# Mutating a minibinder against a Bacillus DUF2958 protein

Target, a DUF2958 domain-containing protein from Bacillus, possibly a single domain of it: MELITKSIIENTPGLYETEETPIGEKVVTAKYFAGAFTWYMTEYDPKTKIAYGYVDNLSDPMLSEWGTFSIQEFEDYNKTNSFPMIERDLYFDPVKFKELKIPGMW

Starting binder: QYDEFVERFVENAARFLEKLRANGGYTAELAEEVARLRQEFLSAFERFRRGGDTDEAEEALEELEEAYEELDEALDDLERDYEERLRRQ

The binder lies mainly against the target's Phe33 to Thr38, Ser82 to Asp93, and N-terminus. Every structure and binding outcome here is computed, and none comes from experiment. Each mutation changes a binder residue and is compared with the running best, initially the starting design.

## Trial 1: Arg8Met

Q: Arg8, in helix 1, touches target Phe33, hydrogen-bonds to Thr38 and the Gly35 and Phe37 backbone, and sits near like-charged Lys31. Does Arg8Met affect binding?

A: It doesn't appear to in the prediction, so Arg8 stays. Methionine keeps only the Phe33 contact, and binder Glu4 leaves target Ala36. Relief from repulsion may offset the lost hydrogen bonds.

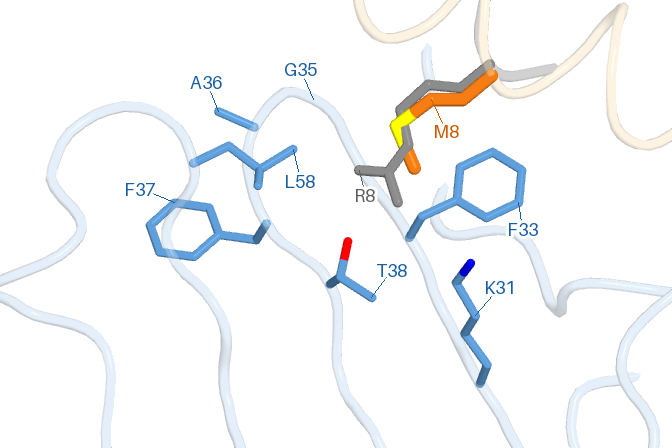
Arg8Met near target Lys31, Phe33 and Thr38, with the old side chain gray, the new one orange and target residues blue. Dashes in these pictures mark polar contacts in a single prediction; only those that persist from model to model count as bonds in the text.

## Trial 2: Phe41Asp

Q: Phe41, in helix 2, rests against target Phe83. Is Phe41Asp likely to make the binder stickier?

A: No, it is predicted to be far less sticky. No reliable binding arrangement emerges. A charge probably suits this greasy spot poorly and may also unsettle the binder's core.

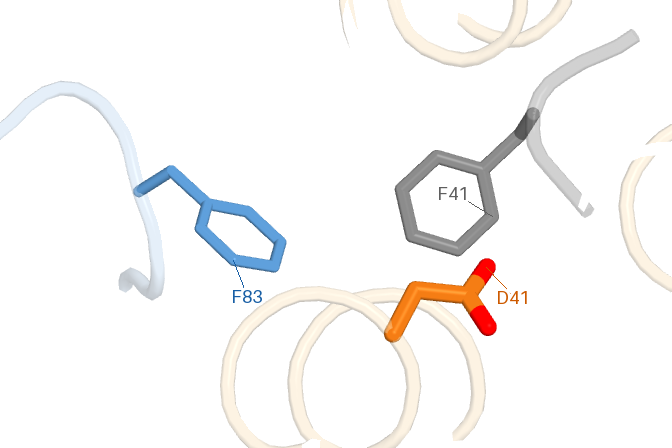
Phe41Asp beside target Phe83, overlaid on the earlier design's pose.

## Trial 3: Glu65Asp

Q: Glu65, in helix 3, grazes target Ser82 and Phe83. Does the binder bind better with Glu65Asp?

A: No, predicted binding is about the same, and Glu65 stays. Aspartate hydrogen-bonds to Ser82, but a bond at the rim may gain little over bonding to water.

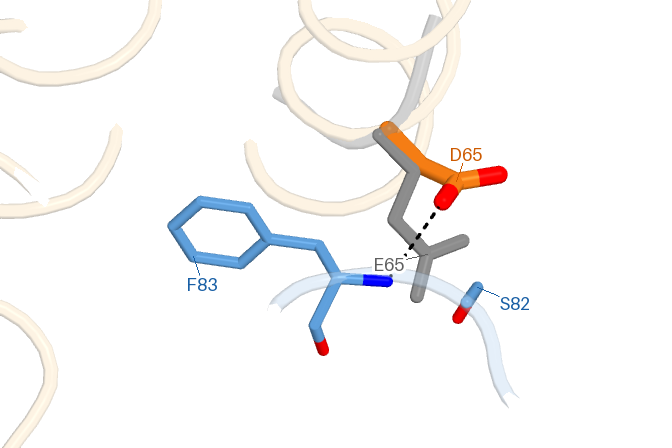
Glu65Asp beside target Ser82 and Phe83.

## Trial 4: Asn12His

Q: Asn12, in helix 1, touches target Phe33 and hydrogen-bonds to Asp89 and the Leu90 backbone. Does Asn12His help or hurt?

A: It hurts predicted binding greatly. Histidine touches Phe33, Asp89 and Leu90 and bonds to the Arg88 and Leu90 backbone, but loses the Asp89 hydrogen bond. The ring may fit less well than a compact amide.

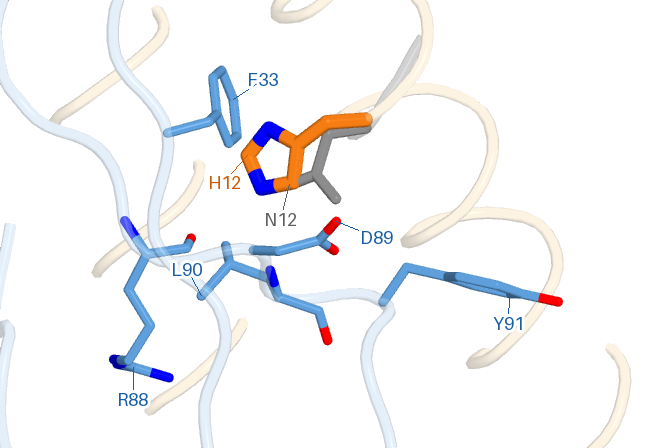
Asn12His among target Phe33, Arg88, Asp89 and Leu90.

## Trial 5: Tyr68Trp

Q: Tyr68, in helix 3, lies against target Ser82, Phe83, Met85 and Glu87, hydrogen-bonding to Glu87 and the Met85 backbone. Does Tyr68Trp affect binding?

A: It seems to: predicted binding weakens sharply. Tryptophan retains only Phe83, and binder Glu4 and Arg8 also lose contacts. Tyrosine's shape and hydroxyl probably both matter.

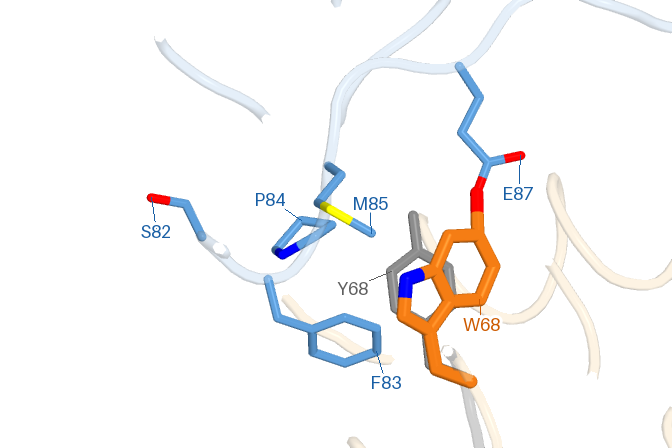
Tyr68Trp beside target Ser82 through Met85 and Glu87.

## Trial 6: Tyr68Gln

Q: Tyr68 offers target Phe83 a ring and Glu87 a hydrogen bond. Is Tyr68Gln likely to make the binder stickier?

A: No, it is predicted to be much less sticky, and the complex is uncertain. Glutamine can hydrogen-bond, but presumably lacks the necessary reach and flat surface.

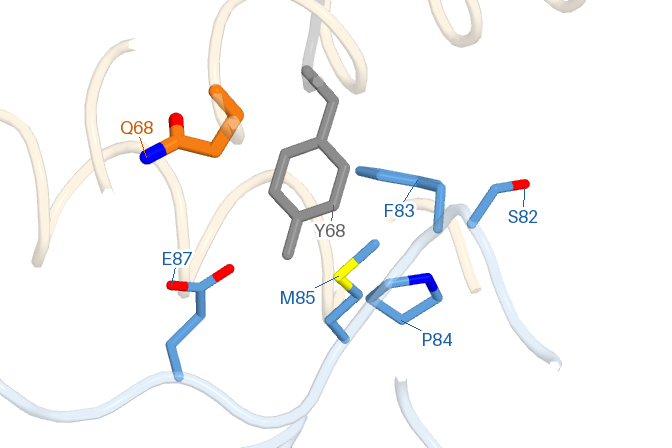
Tyr68Gln near target Phe83, Met85 and Glu87, superimposed on the earlier design's pose.

## Trial 7: Asn12Trp

Q: Asn12 bonds to target Asp89 and Leu90, next to Phe33. Does the binder bind better with Asn12Trp?

A: No, predicted binding is far worse, with no dependable placement on the target. The bulky indole probably crowds the site.

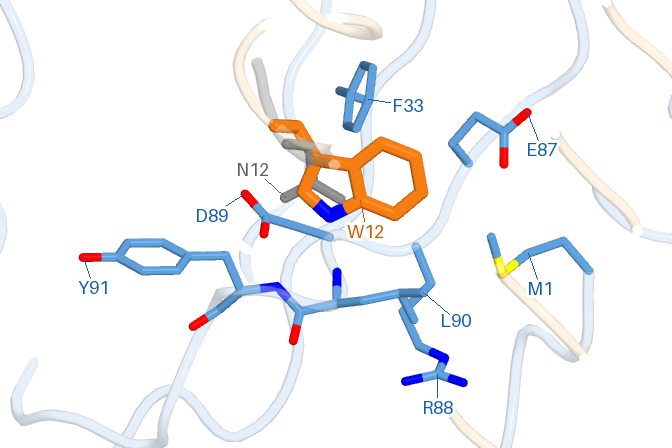
Asn12Trp near target Phe33, Asp89 and Leu90.

## Trial 8: Lys19Phe

Q: Lys19, in helix 1, lies along target Tyr91 and forms a salt bridge with Asp93. Does Lys19Phe help or hurt?

A: It hurts badly in the prediction, leaving the binder's position unresolved. Phenylalanine could conceivably meet Tyr91, but cannot pair with Asp93, which may explain the loss.

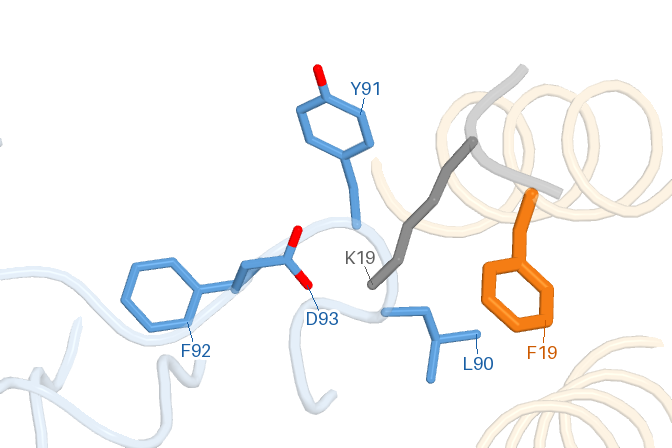
Lys19Phe near target Tyr91 and Asp93, placed on the earlier design's pose.

## Trial 9: Leu75Phe

Q: Leu75, in helix 3, nestles against target Leu90. Does Leu75Phe affect binding?

A: It seems to: predicted binding drops steeply, and no convincing complex forms. Both side chains are hydrophobic, so size or shape is the likely problem.

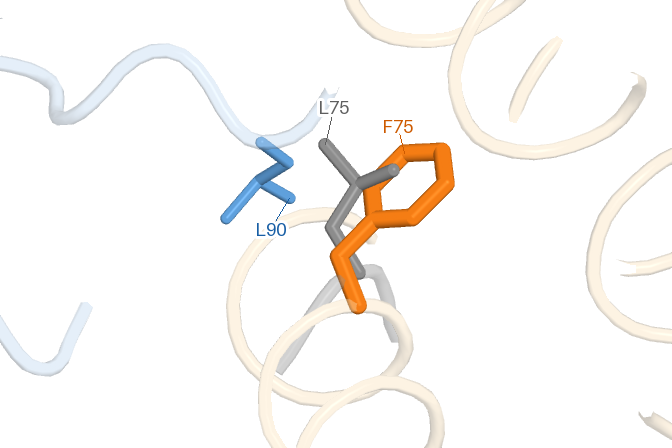
Leu75Phe beside target Leu90.

## Trial 10: Asn12Tyr

Q: Asn12 sits between target Phe33 and the loop carrying Asp89. Is Asn12Tyr likely to make the binder stickier?

A: No, it is expected to be far less sticky, with no trustworthy docking. Histidine, tryptophan and tyrosine all fare poorly, suggesting this spot needs asparagine's small size and bonding geometry.

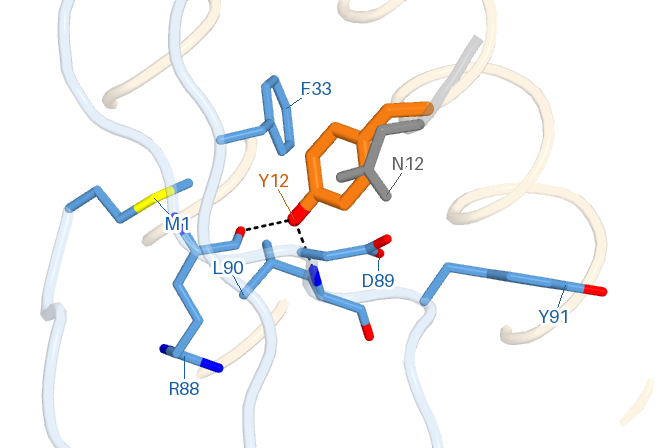
Asn12Tyr near target Phe33, Asp89 and Leu90.

## Trial 11: Phe9Leu

Q: Phe9, in helix 1, contacts target Phe33 and Glu87. Does the binder bind better with Phe9Leu?

A: No, predicted binding is worse. Leucine still meets Glu87 but misses Phe33, so the contact between the rings probably contributes.

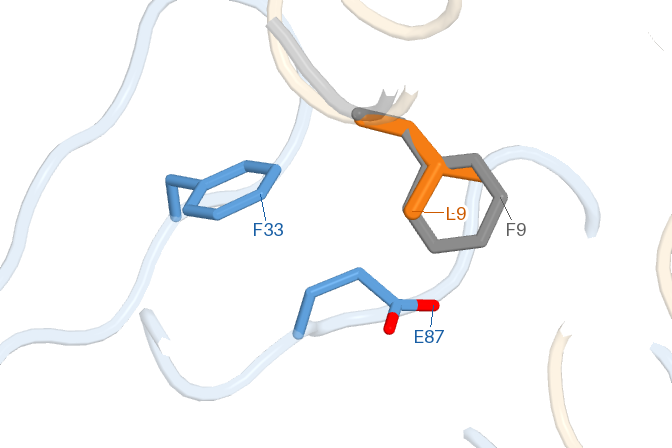
Phe9Leu beside target Phe33 and Glu87.

## Trial 12: Ala28Gln

Q: Ala28, in helix 2, has no lasting contact with the target. Does Ala28Gln help or hurt?

A: Neither, by prediction, and the running best remains the starting design. Glutamine also stays clear of the target, which likely explains the indifference.

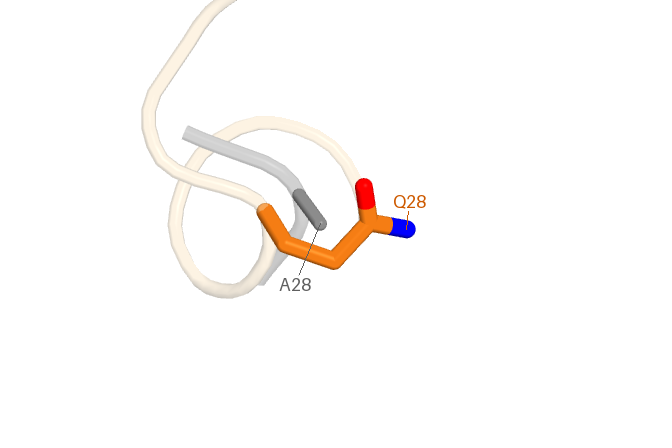
Ala28Gln, with no target residue near enough to show.

## Trial 13: Phe5His

Q: Phe5, in helix 1, touches target Phe33, Ala34, Phe83, Pro84 and Glu87. Does Phe5His affect binding?

A: It seems to: predicted binding improves, and this becomes the running best. Histidine keeps Phe33 and Pro84 and hydrogen-bonds to the Gly35 backbone. Its other contacts fall away here, and binder Tyr68 no longer leans on target Glu87. A ring that also satisfies a backbone polar group plausibly outweighs those losses.

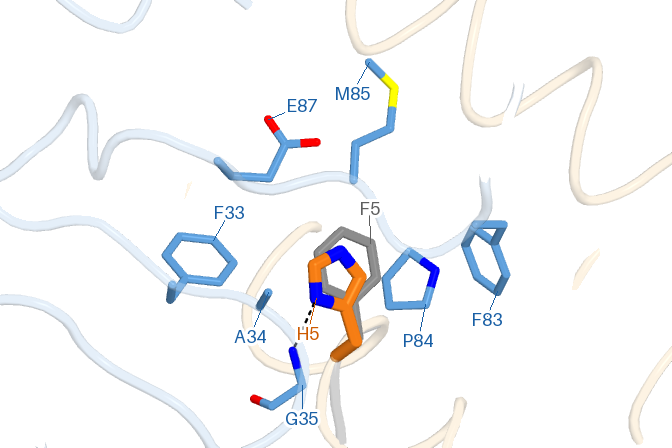
Phe5His among target Phe33, Gly35, Phe83 and Pro84.

## Trial 14: Leu64Asp

Q: Leu64, in helix 3, presses against target Phe83. Is Leu64Asp likely to make the running best stickier?

A: No, it is predicted to be less sticky. Aspartate loses hold of the target. Binder His5 regains target Phe83 and Glu87, while binder Tyr68 regains Glu87 but loses Pro84 and its Met85 backbone bond. Phe83 apparently prefers nonpolar neighbors.

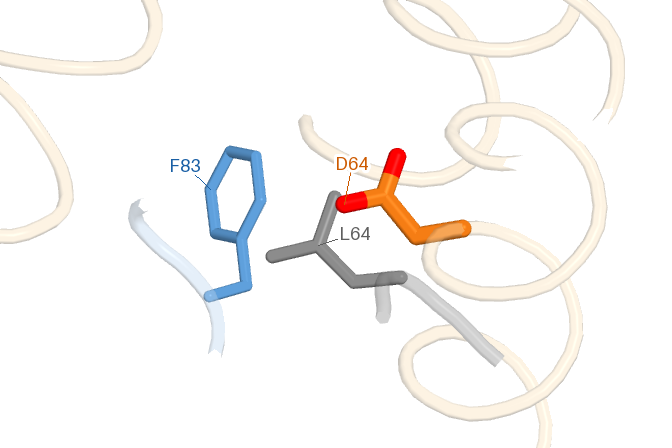
Leu64Asp beside target Phe83.

## Trial 15: Glu79Asp

Q: Glu79, in helix 3, forms a salt bridge with target Arg88. Does the binder bind better with Glu79Asp?

A: Yes, predicted binding is better, and the mutation joins Phe5His in the running best. Aspartate keeps the bridge and touches Leu90. Binder Leu75 now meets target Met1, and binder Arg87 pairs with target Glu10. The shorter acid may let helix 3 settle closer.

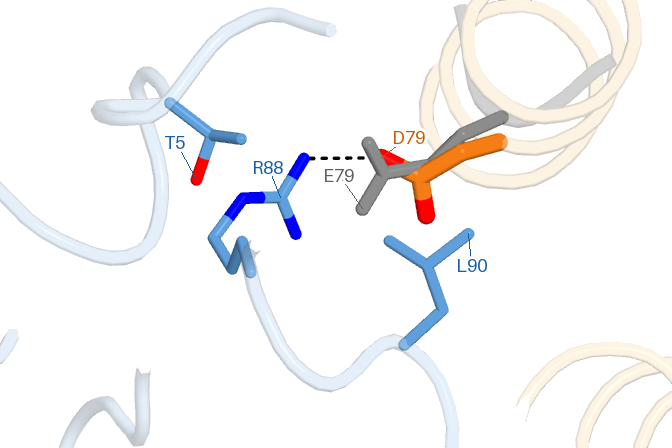
Glu79Asp near target Thr5, Arg88 and Leu90.

## Trial 16: Glu4Leu

Q: Glu4, in helix 1, rests on target Gly35 and Ala36. Does Glu4Leu help or hurt?

A: Neither, in the prediction, so Glu4 stays. Leucine makes the same contacts, while binder Glu83 leaves target Thr5. This contact seems not to depend on charge.

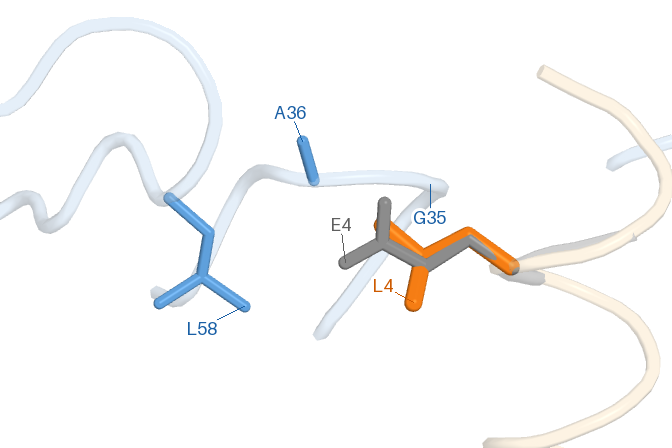
Glu4Leu near target Gly35, Ala36 and Leu58.

## Trial 17: Asp55Gly

Q: Asp55, in helix 3, makes no regular contact with the target. Does Asp55Gly affect binding?

A: It doesn't appear to in the prediction, and Asp55 stays. Glycine is likewise out of contact. It can loosen helices, but no cost is evident here.

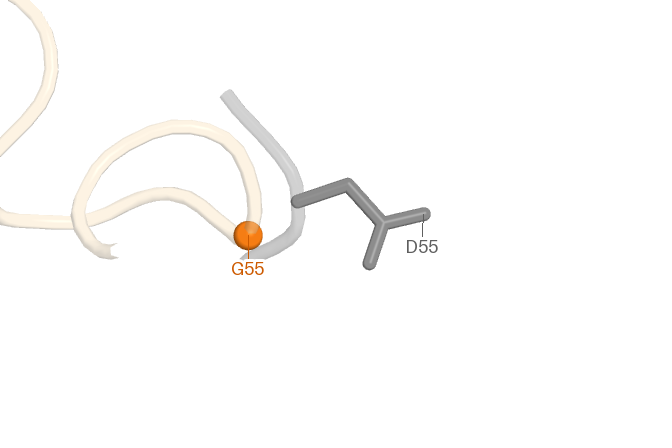
Asp55Gly, with no target residue within drawing range.

## The final design

The overall best is Phe5His + Glu79Asp, predicted to bind far better than the start, with a confidently modelled interface.

Final binder: QYDEHVERFVENAARFLEKLRANGGYTAELAEEVARLRQEFLSAFERFRRGGDTDEAEEALEELEEAYEELDEALDDLDRDYEERLRRQ

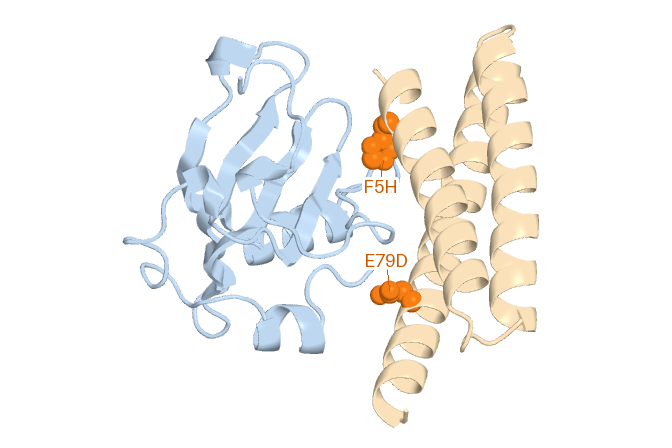
The final complex, with the target pale blue, the binder pale orange and the mutated side chains as orange spheres.

## What this target wants

The predictions favor nonpolar cover for the target's hydrophobic residues: binder Phe41 and Leu64 against Phe83, Phe9 against Phe33, and Leu75 against Leu90. They also favor well-fitted polar partners. Binder His5 bonds to the target's Gly35 backbone, Asn12 to Asp89 and the Leu90 backbone, and Tyr68 to Glu87 and the Met85 backbone. Binder Lys19 supplies a positive charge for target Asp93, and Asp79 a short acid for target Arg88.

On this computed evidence, avoid aspartate at binder positions 41 and 64, aromatic rings at 12, phenylalanine at 19 or 75, leucine at 9, and tryptophan or glutamine at 68. Positions 4, 8, 28, 55 and 65 tolerate the mutations tried, without predicted gain.